# Side-chain swaps in a minibinder against glucosamine 6-phosphate N-acetyltransferase

Target, a eukaryotic glucosamine 6-phosphate N-acetyltransferase: MSEVTLFDYNLISSEVQAALPAGYTLRPLRSGDYERGFLKVLEVLTEVGNHTKEEWLGEPRFIDGEIPDFTIAITDDKIDRVVAAGTIFVERKFVHKNGLVGHIEDIAVDANQQGKKLGLRIIQALKHIGAERGCYKVILDCSQKNIPFYEKCGFQQKEYEMAWYVPIAKAHL

Starting minibinder, 79 residues: GEVDTSGLSPEAQRLFNSLVEAFEEEGPEEARQMFAFFDFDPDWVSEEENRIIVEALNALAEDGEPLFDEDATMASYRQ

Predicted complex (target, then binder):
């Protein structure tokens, strides 16, 4: 009941909210989304792990309003469950006269939610937050298969991601 | 499955090929997740093209469950 909301609802585009089907709500992440299955939705992306409620509530993003990470969720209101999520974080740079770059990360939609355009709404909402926060661009990384779809979301393919995974110390014994 | 996709526009064909690649390289669940995330928009894939693509993708899983709920995918076209 005294749920903490990650950031102010005024960053949520009313136009994107209005485009969702009836019974779906797009909003900032709330501390009660632990019970609404937020972490379960993220499992479509990668390993999430098991969080206790205490570990969840101790997350610095719920405590420190200066952290520049903006996670949103879409709920299916009939069942009170998170069915889509995504994050934009704002990077401060020296280039572009101390410019800001929005980075879209960790976007996921429940595979059973077909035909509702929930992923498009997540992307649109995150782009809106990036613009409202003063980012001069918003970027993301995707697999080659996803490029045509992100082009339809208004992105242009620009560069290639290079990854180096820090070795797990125990795995090197 | 052999559904005729030769009538797809080049743009729709590109989107279809990406979903087939996801199915073949990573499996049917990845293709379902990719479609659920992106969904088609009437401005980029016509209703007829959506029907063809869904039919062709479901035919790939002919020994299993359909990849897509055909009725759900048509929601975007009822405006």
């Amino acid at each position: 009941m005294s749920e903490v909301t990650l950031f102010d609802y005024n960053l949520i585009s009313s136009e994107v909210q209005a485009a969702l089907p009836a019974g779906y709500t797009l909003r900032p992440l709330r501390s009660g989304d632990y019970e609404r299955g937020f972490l379960k939705v993220l499992e479509v992306l990668t390993e999430v792990g098991n969080h206790t409620k205490e570990e969840w509530l101790g997350e610095p993003r719920f405590i420190d309003g200066e952290i520049p990470d903006f996670t949103i969720a879409i709920t299916d209101d009939k069942i009170d469950r998170v069915v889509a999520a995504g994050t934009i974080f704002v990077e401060r740079k020296f280039v572009h006269k101390n410019g800001l770059v929005g980075h879209i990360e960790d976007i996921a939609v429940d595979a059973n939610q077909q035909g509702k355009k929930l992923g498009l709404r997540i992307i649109q909402a995150l782009k809106h937050i990036g613009a409202e926060r003063g980012c001069y661009k918003v970027i993301l990384d995707c697999s080659q298969k996803n490029i045509p779809f992100y082009e339809k979301c208004g992105f242009q393919q620009k560069e290639y991601e290079m990854a180096w995974y820090v070795p797990i110390a125990k795995a090197h014994l | 499955g052999e559904v005729d996709t030769s009538g797809l526009s080049p743009e729709a064909q590109r989107l279809f090929n990406s979903l087939v690649e996801a199915f073949e390289e990573e499996g049917p669940e990845e293709a379902r997740q990719m479609f659920a995330f992106f969904d088609f928009d009437p401005d980029w894939v016509s209703e007829e093209e959506n029907r063809i693509i869904v039919e062709a993708l479901n035919a790939l899983a002919e020994d299993g469950e359909p990849l897509f709920d055909e009725d759900a995918t048509m929601a975007s076209y009822r405006q």

The site combined a target loop, Ile107 to Lys117, with helical surfaces carrying Gly119, Leu120 and the stretch from Lys145 to Cys153. The binder faced it mainly with its first two helices and the following loop. All structures here were computed, and every outcome reflects a model's assessment of the interface rather than a measurement.

## 1. Phe38→Tyr + Trp44→Phe

In the starting design, the first reference, Phe38 on binder helix 2 lay against target Asn146, Phe149 and Tyr150, while Trp44 in the next loop touched target Phe149 and Lys152.

The pair came out behind in the prediction, and the binder could not be placed reliably. A hydroxyl may be hard to bury at position 38, or the smaller ring at 44 may cover too little surface.

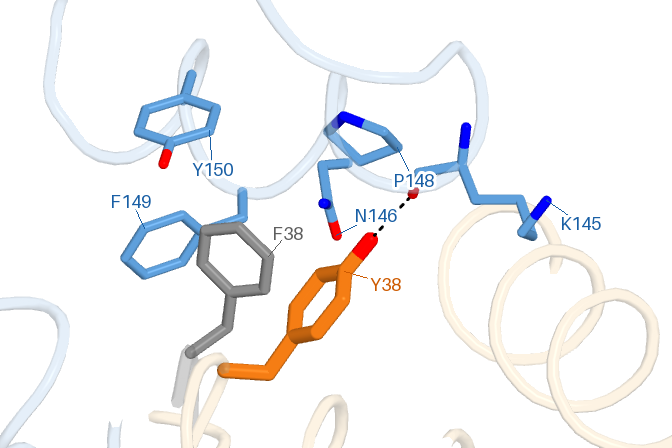
Phe38→Tyr near target Asn146, Phe149 and Tyr150, with the old side chain gray, the new one orange and target residues blue. These views use one predicted model apiece and draw its polar contacts as dashes; a bond that most other predictions lack is treated as absent in the text.

## 2. Leu15→Ile + Met34→Gly

Leu15 on binder helix 1 contacted target Pro148 and Phe149, and Met34 on helix 2 reached target Lys145, Asn146 and Phe149.

The predicted effect was negative, with no dependable binding arrangement. Glycine and beta-branched isoleucine both favor helices less than the residues they replaced, so either could have contributed.

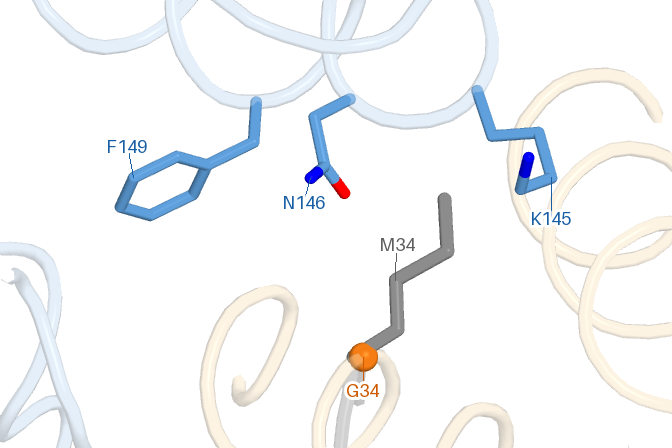
Met34→Gly beside target Lys145, Asn146 and Phe149.

## 3. Ser18→Ala

Binder Ser18, on helix 1, rested against target Lys145 and hydrogen-bonded to its backbone.

The prediction was essentially unchanged, so serine stayed. Alanine still touched Lys145, suggesting that the hydrogen bond added little.

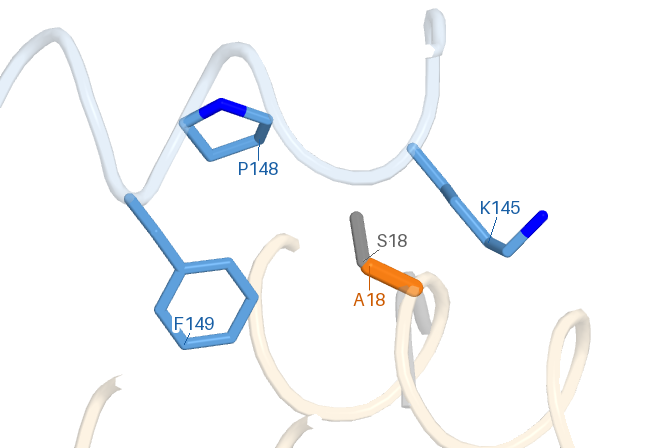
Ser18→Ala with target Lys145, Pro148 and Phe149.

## 4. Gln33→Arg + Asp41→Gly

Gln33 on binder helix 2 touched target Val44, and the binder's loop residue Asp41 formed a salt bridge with target Lys117.

This variant was predicted to bind more tightly and became the reference. Arg33 kept the Val44 contact, while Gly41 only grazed Lys117. Binder Phe40 gained contacts with target Leu120, Lys152 and Cys153, although some helix 1 packing disappeared. Glycine may have let the loop settle differently, but this round alone could not apportion credit.

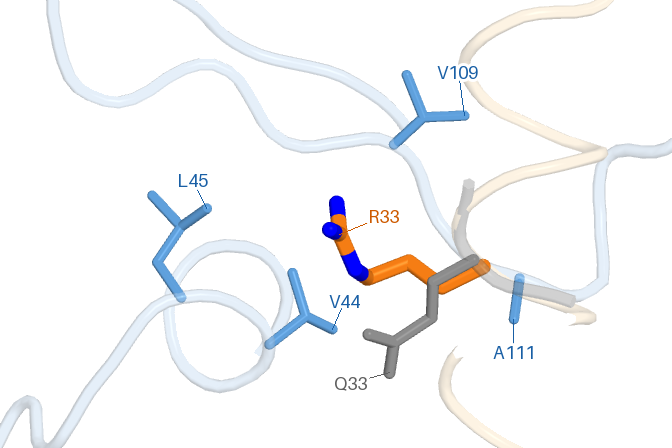
Gln33→Arg near target Val44, Val109 and Ala111.

## 5. Met34→Thr

In the new reference, binder Met34 touched only target Lys145.

The swap was neutral in the prediction and was not kept. Threonine hardly reached the lysine, whose salt bridge passed from binder Glu25 to Glu30. Methionine's contact therefore looked dispensable.

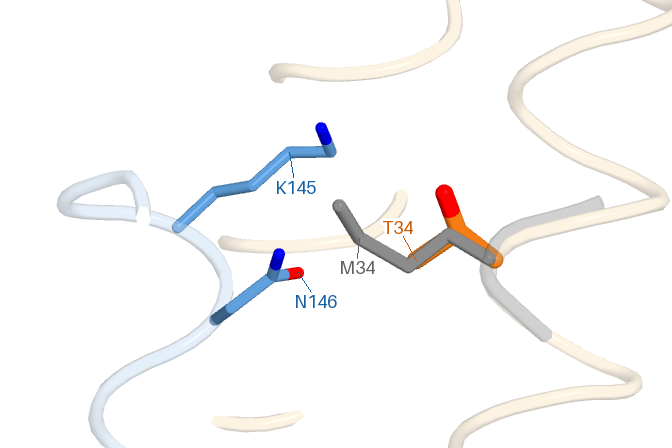
Met34→Thr beside target Lys145 and Asn146.

## 6. Ser76→Glu

Ser76 on binder helix 4 shared a backbone-to-backbone hydrogen bond with target Gly115 and leaned on Lys117.

Glutamate was predicted to destabilize the complex. It still touched Lys117, but formed no salt bridge and lost the hydrogen bond. The longer side chain probably hindered the close approach of the two backbones.

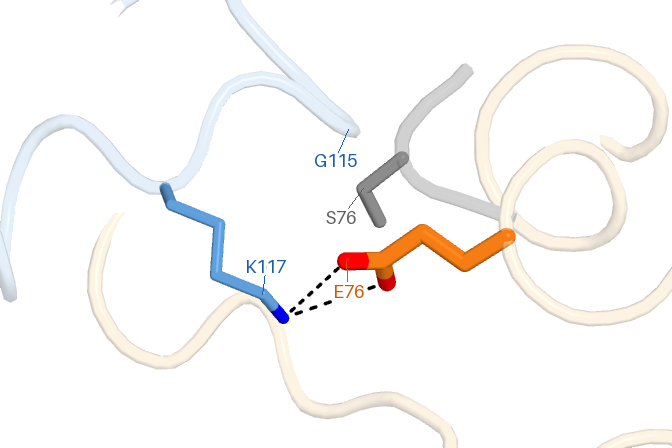
Ser76→Glu next to target Gly115 and Lys117.

## 7. Ala72→Glu

Binder Ala72, also on helix 4, only brushed target Gln114 and Gly115.

The variant came out ahead in the prediction, and Glu72 joined the reference. Its contacts remained marginal, and a salt bridge from binder Asp43 to target Lys117 disappeared, so the contacts did not explain the gain.

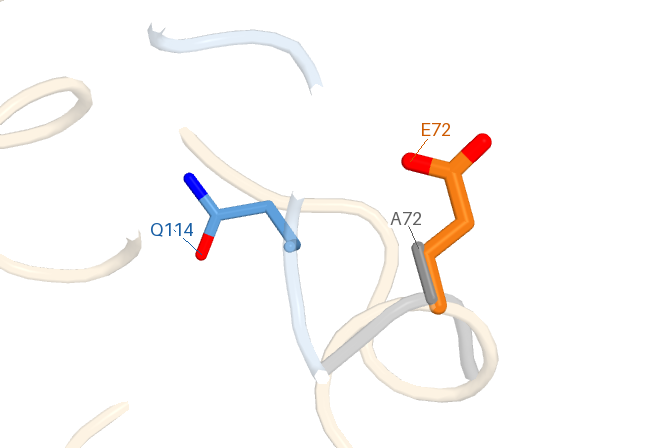
Ala72→Glu near target Gln114.

## 8. Gly41→Asp

Binder Gly41 scarcely met target Lys117, and this swap restored the starting residue while retaining Arg33.

The predicted effect was strongly negative. The salt bridge to Lys117 returned, but binder Phe40 lost its contacts with target Leu120 and Lys152. This isolated the value of glycine, whose backbone freedom apparently allowed packing worth more than an ion pair.

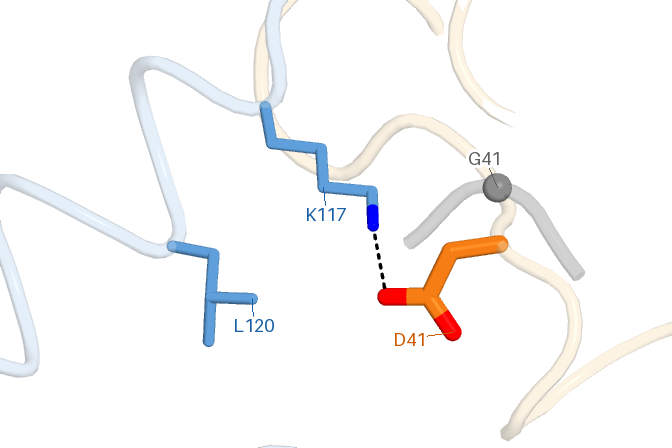
Gly41→Asp with target Lys117 and Leu120.

## 9. Glu21→Lys

Glu21 on binder helix 1 lay alongside target Lys145.

The lysine variant was predicted to bind more weakly. That contact nearly vanished, plausibly through repulsion between like charges, and binder Asp39 lost its hydrogen bond to the backbone of target Lys117.

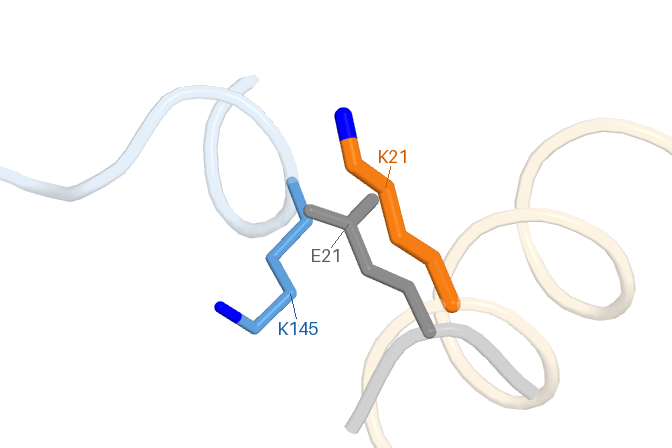
Glu21→Lys beside target Lys145.

## 10. Arg32→Ile

Arg32 on binder helix 2 hydrogen-bonded to target Asn112 and the backbone of Ala111, while its own backbone bonded to target Gln114.

Isoleucine came out behind in the prediction. It touched Ala111, but all three hydrogen bonds were gone. This edge of the target loop seemed to suit a long polar side chain.

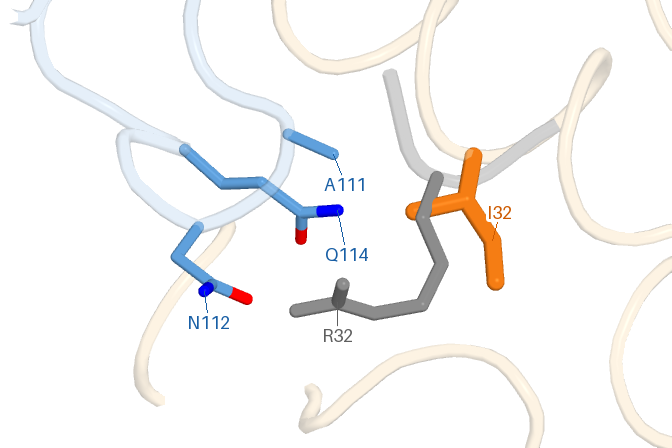
Arg32→Ile against target Ala111, Asn112 and Gln114.

## 11. Ala36→His + Ala75→Leu

Both binder alanines sat against the target loop, Ala36 from helix 2 on Ala111 and Gln114, and Ala75 from helix 4 on Gly115.

The swaps were predicted to destabilize the complex severely, and no trustworthy placement emerged. Crowding was a likely cause, though either larger side chain could have been responsible.

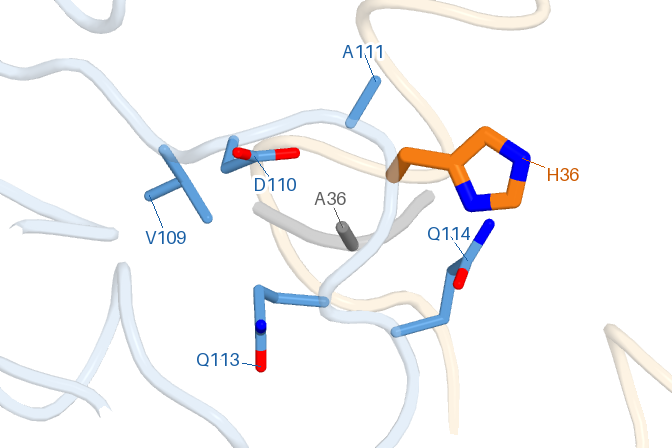
Ala36→His near target Val109, Ala111 and Gln114.

## 12. Glu25→Leu + Met34→Tyr

Both binder residues engaged target Lys145, Glu25 through a salt bridge from helix 1 and Met34 through packing.

Together the swaps had a negative predicted effect. Tyr34 added a contact with target Phe149 and a hydrogen bond to Asn146, but Leu25 found no stable partner, and binder Arg14, Ser18 and Glu21 each lost an interaction. Either swap may have shifted helix 1 enough to outweigh the new contacts.

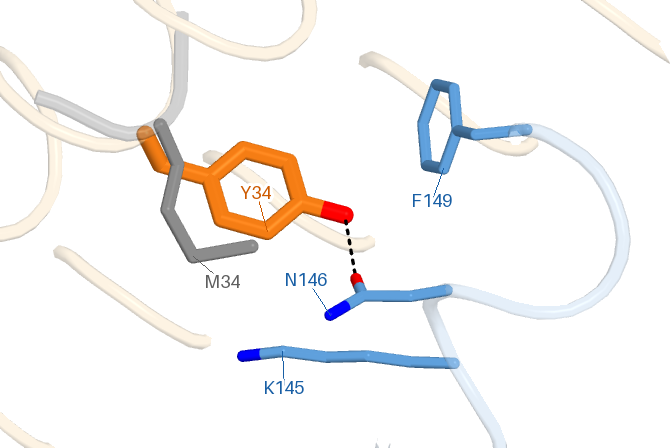
Met34→Tyr with target Lys145, Asn146 and Phe149.

## 13. Ala36→Ser

Binder Ala36, nestled against target Ala111 and Gln114, was now changed alone.

The design was predicted to bind more weakly. Serine hydrogen-bonded to the Ala111 backbone but no longer touched Gln114. The new bond may not have repaid the cost of stripping water from the hydroxyl.

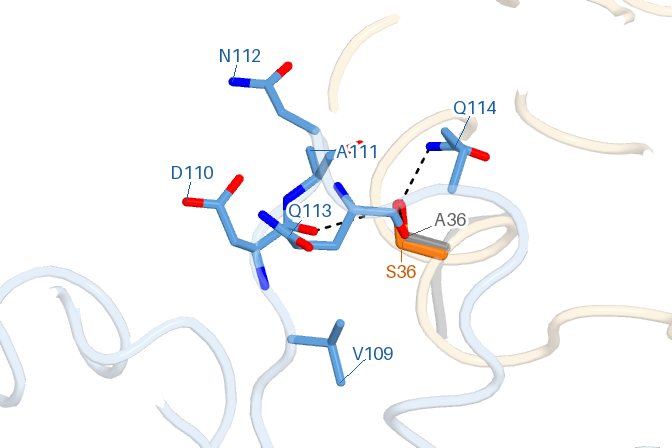
Ala36→Ser along the target loop from Val109 to Gln114.

## 14. Asp39→Ile

In the binder loop, Asp39 hydrogen-bonded to the backbones of target Gly115, Lys116 and Lys117.

Isoleucine fell far behind in the prediction, leaving the binder's position uncertain. A carboxylate can accept bonds from several backbone NH groups and a hydrocarbon cannot, so the swap probably removed an anchor.

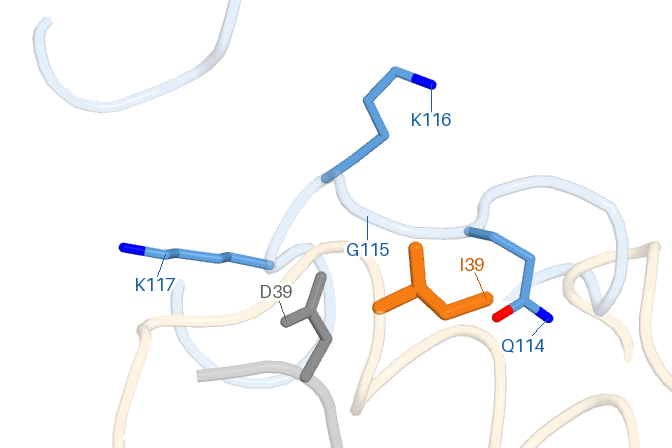
Asp39→Ile, overlaid on the reference pose, with target Gln114 through Lys117.

## 15. Phe40→Met

The binder's loop residue Phe40 sat among target Leu120, Phe149, Lys152 and Cys153.

Methionine was predicted to stabilize the complex greatly and entered the reference. It kept the first three contacts and gave up Cys153, while binder Glu11 gained packing against target Lys152. A flexible chain may fit this largely nonpolar patch better than a rigid ring, although the contacts alone did not explain so large a gain.

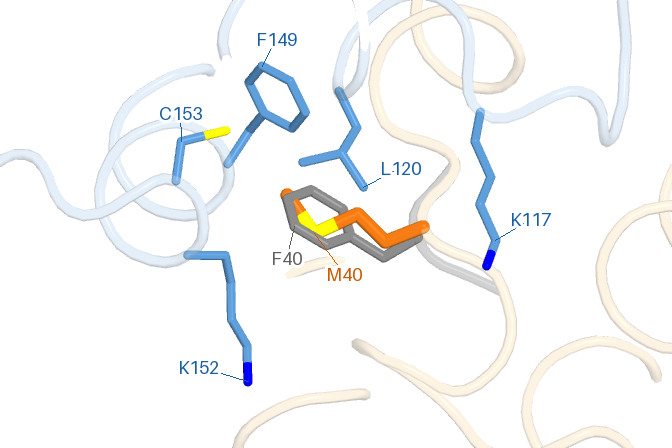
Phe40→Met among target Leu120, Phe149, Lys152 and Cys153.

## 16. Ser18→Ala + Met40→Phe

Binder Ser18 still bonded to the backbone of target Lys145, and Met40 touched target Leu120, Phe149 and Lys152.

This combination was predicted to bind much more weakly. Ala18 lost the hydrogen bond, and Phe40 regained target Cys153. Since Ser18→Ala had been neutral earlier, the returning ring was the likelier cause.

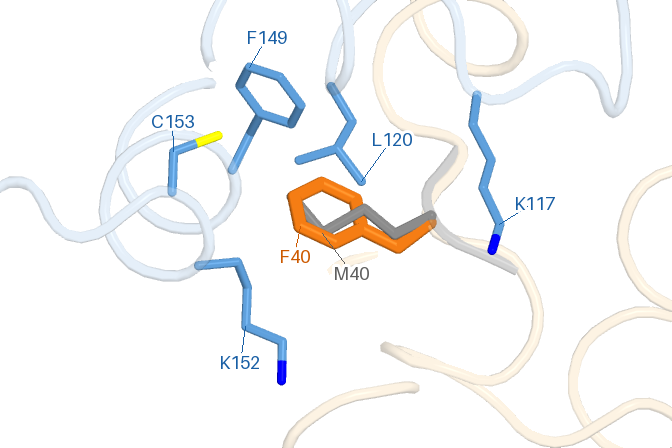
Met40→Phe among target Leu120, Phe149, Lys152 and Cys153.

## 17. Trp44→Phe + Ser76→Ala

Binder Trp44 covered target Pro148, Phe149 and Lys152, while Ser76 met target Gly115 and Lys117.

The pair came out behind in the prediction. Both replacements kept their partners, including the backbone bond to Gly115, but contacts with the target loop shifted elsewhere. Trp44→Phe also featured in round 1, hinting that the larger ring helped, though it was never tested alone.

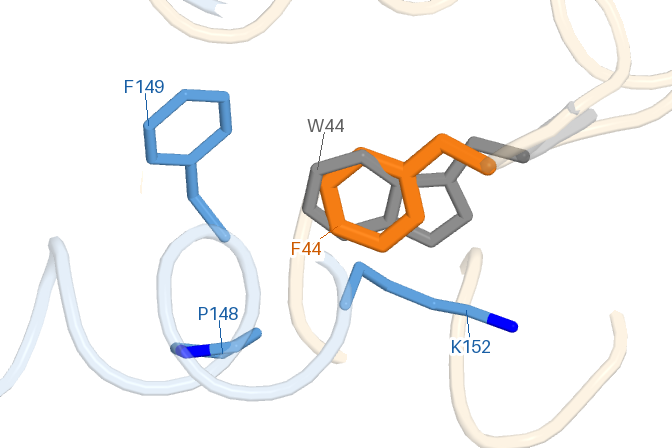
Trp44→Phe against target Pro148, Phe149 and Lys152.

## The final design and what the predictions favor

The best design came from round 15 and carried Gln33→Arg + Phe40→Met + Asp41→Gly + Ala72→Glu. It was predicted to bind far more tightly than the start, with a confidently modelled interface.

Final sequence: GEVDTSGLSPEAQRLFNSLVEAFEEEGPEEARRMFAFFDMGPDWVSEEENRIIVEALNALAEDGEPLFDEDETMASYRQ

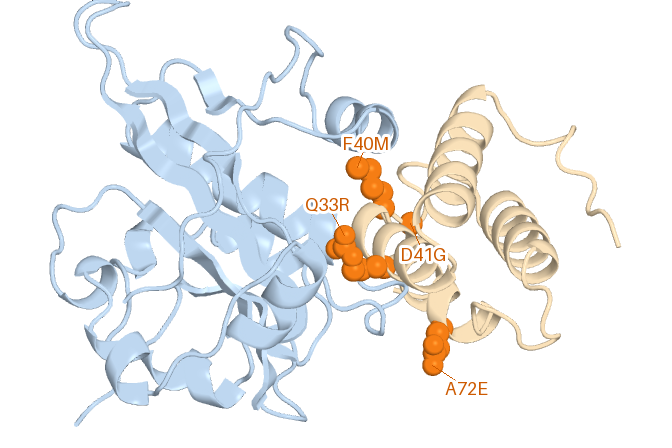
The final complex, with the target pale blue, the binder pale orange and side chains that differ from the start as orange spheres.

The predictions most strongly favored three binder loop residues: Asp39 to bond with the target backbone, flexible nonpolar Met40 against target Leu120 and Phe149, and Gly41 beside it. Binder Phe37, Phe38 and Trp44 supplied aromatic packing around Phe149, though none was varied alone.

Along the target loop, the predictions preferred hydrogen-bonding arginine at binder position 32, alanine at 36 and serine over glutamate at 76. Near target Lys145 they favored keeping binder Glu21, and possibly Glu25, acidic. Glu72 helped for unclear reasons, Arg33 was never isolated, and positions 18 and 34 tolerated alanine and threonine respectively.

The changes to avoid, by these predictions, were added bulk against the target loop, hydrocarbons in place of its hydrogen-bond partners, lysine facing target Lys145, and a salt bridge from binder position 41 at the expense of neighboring packing.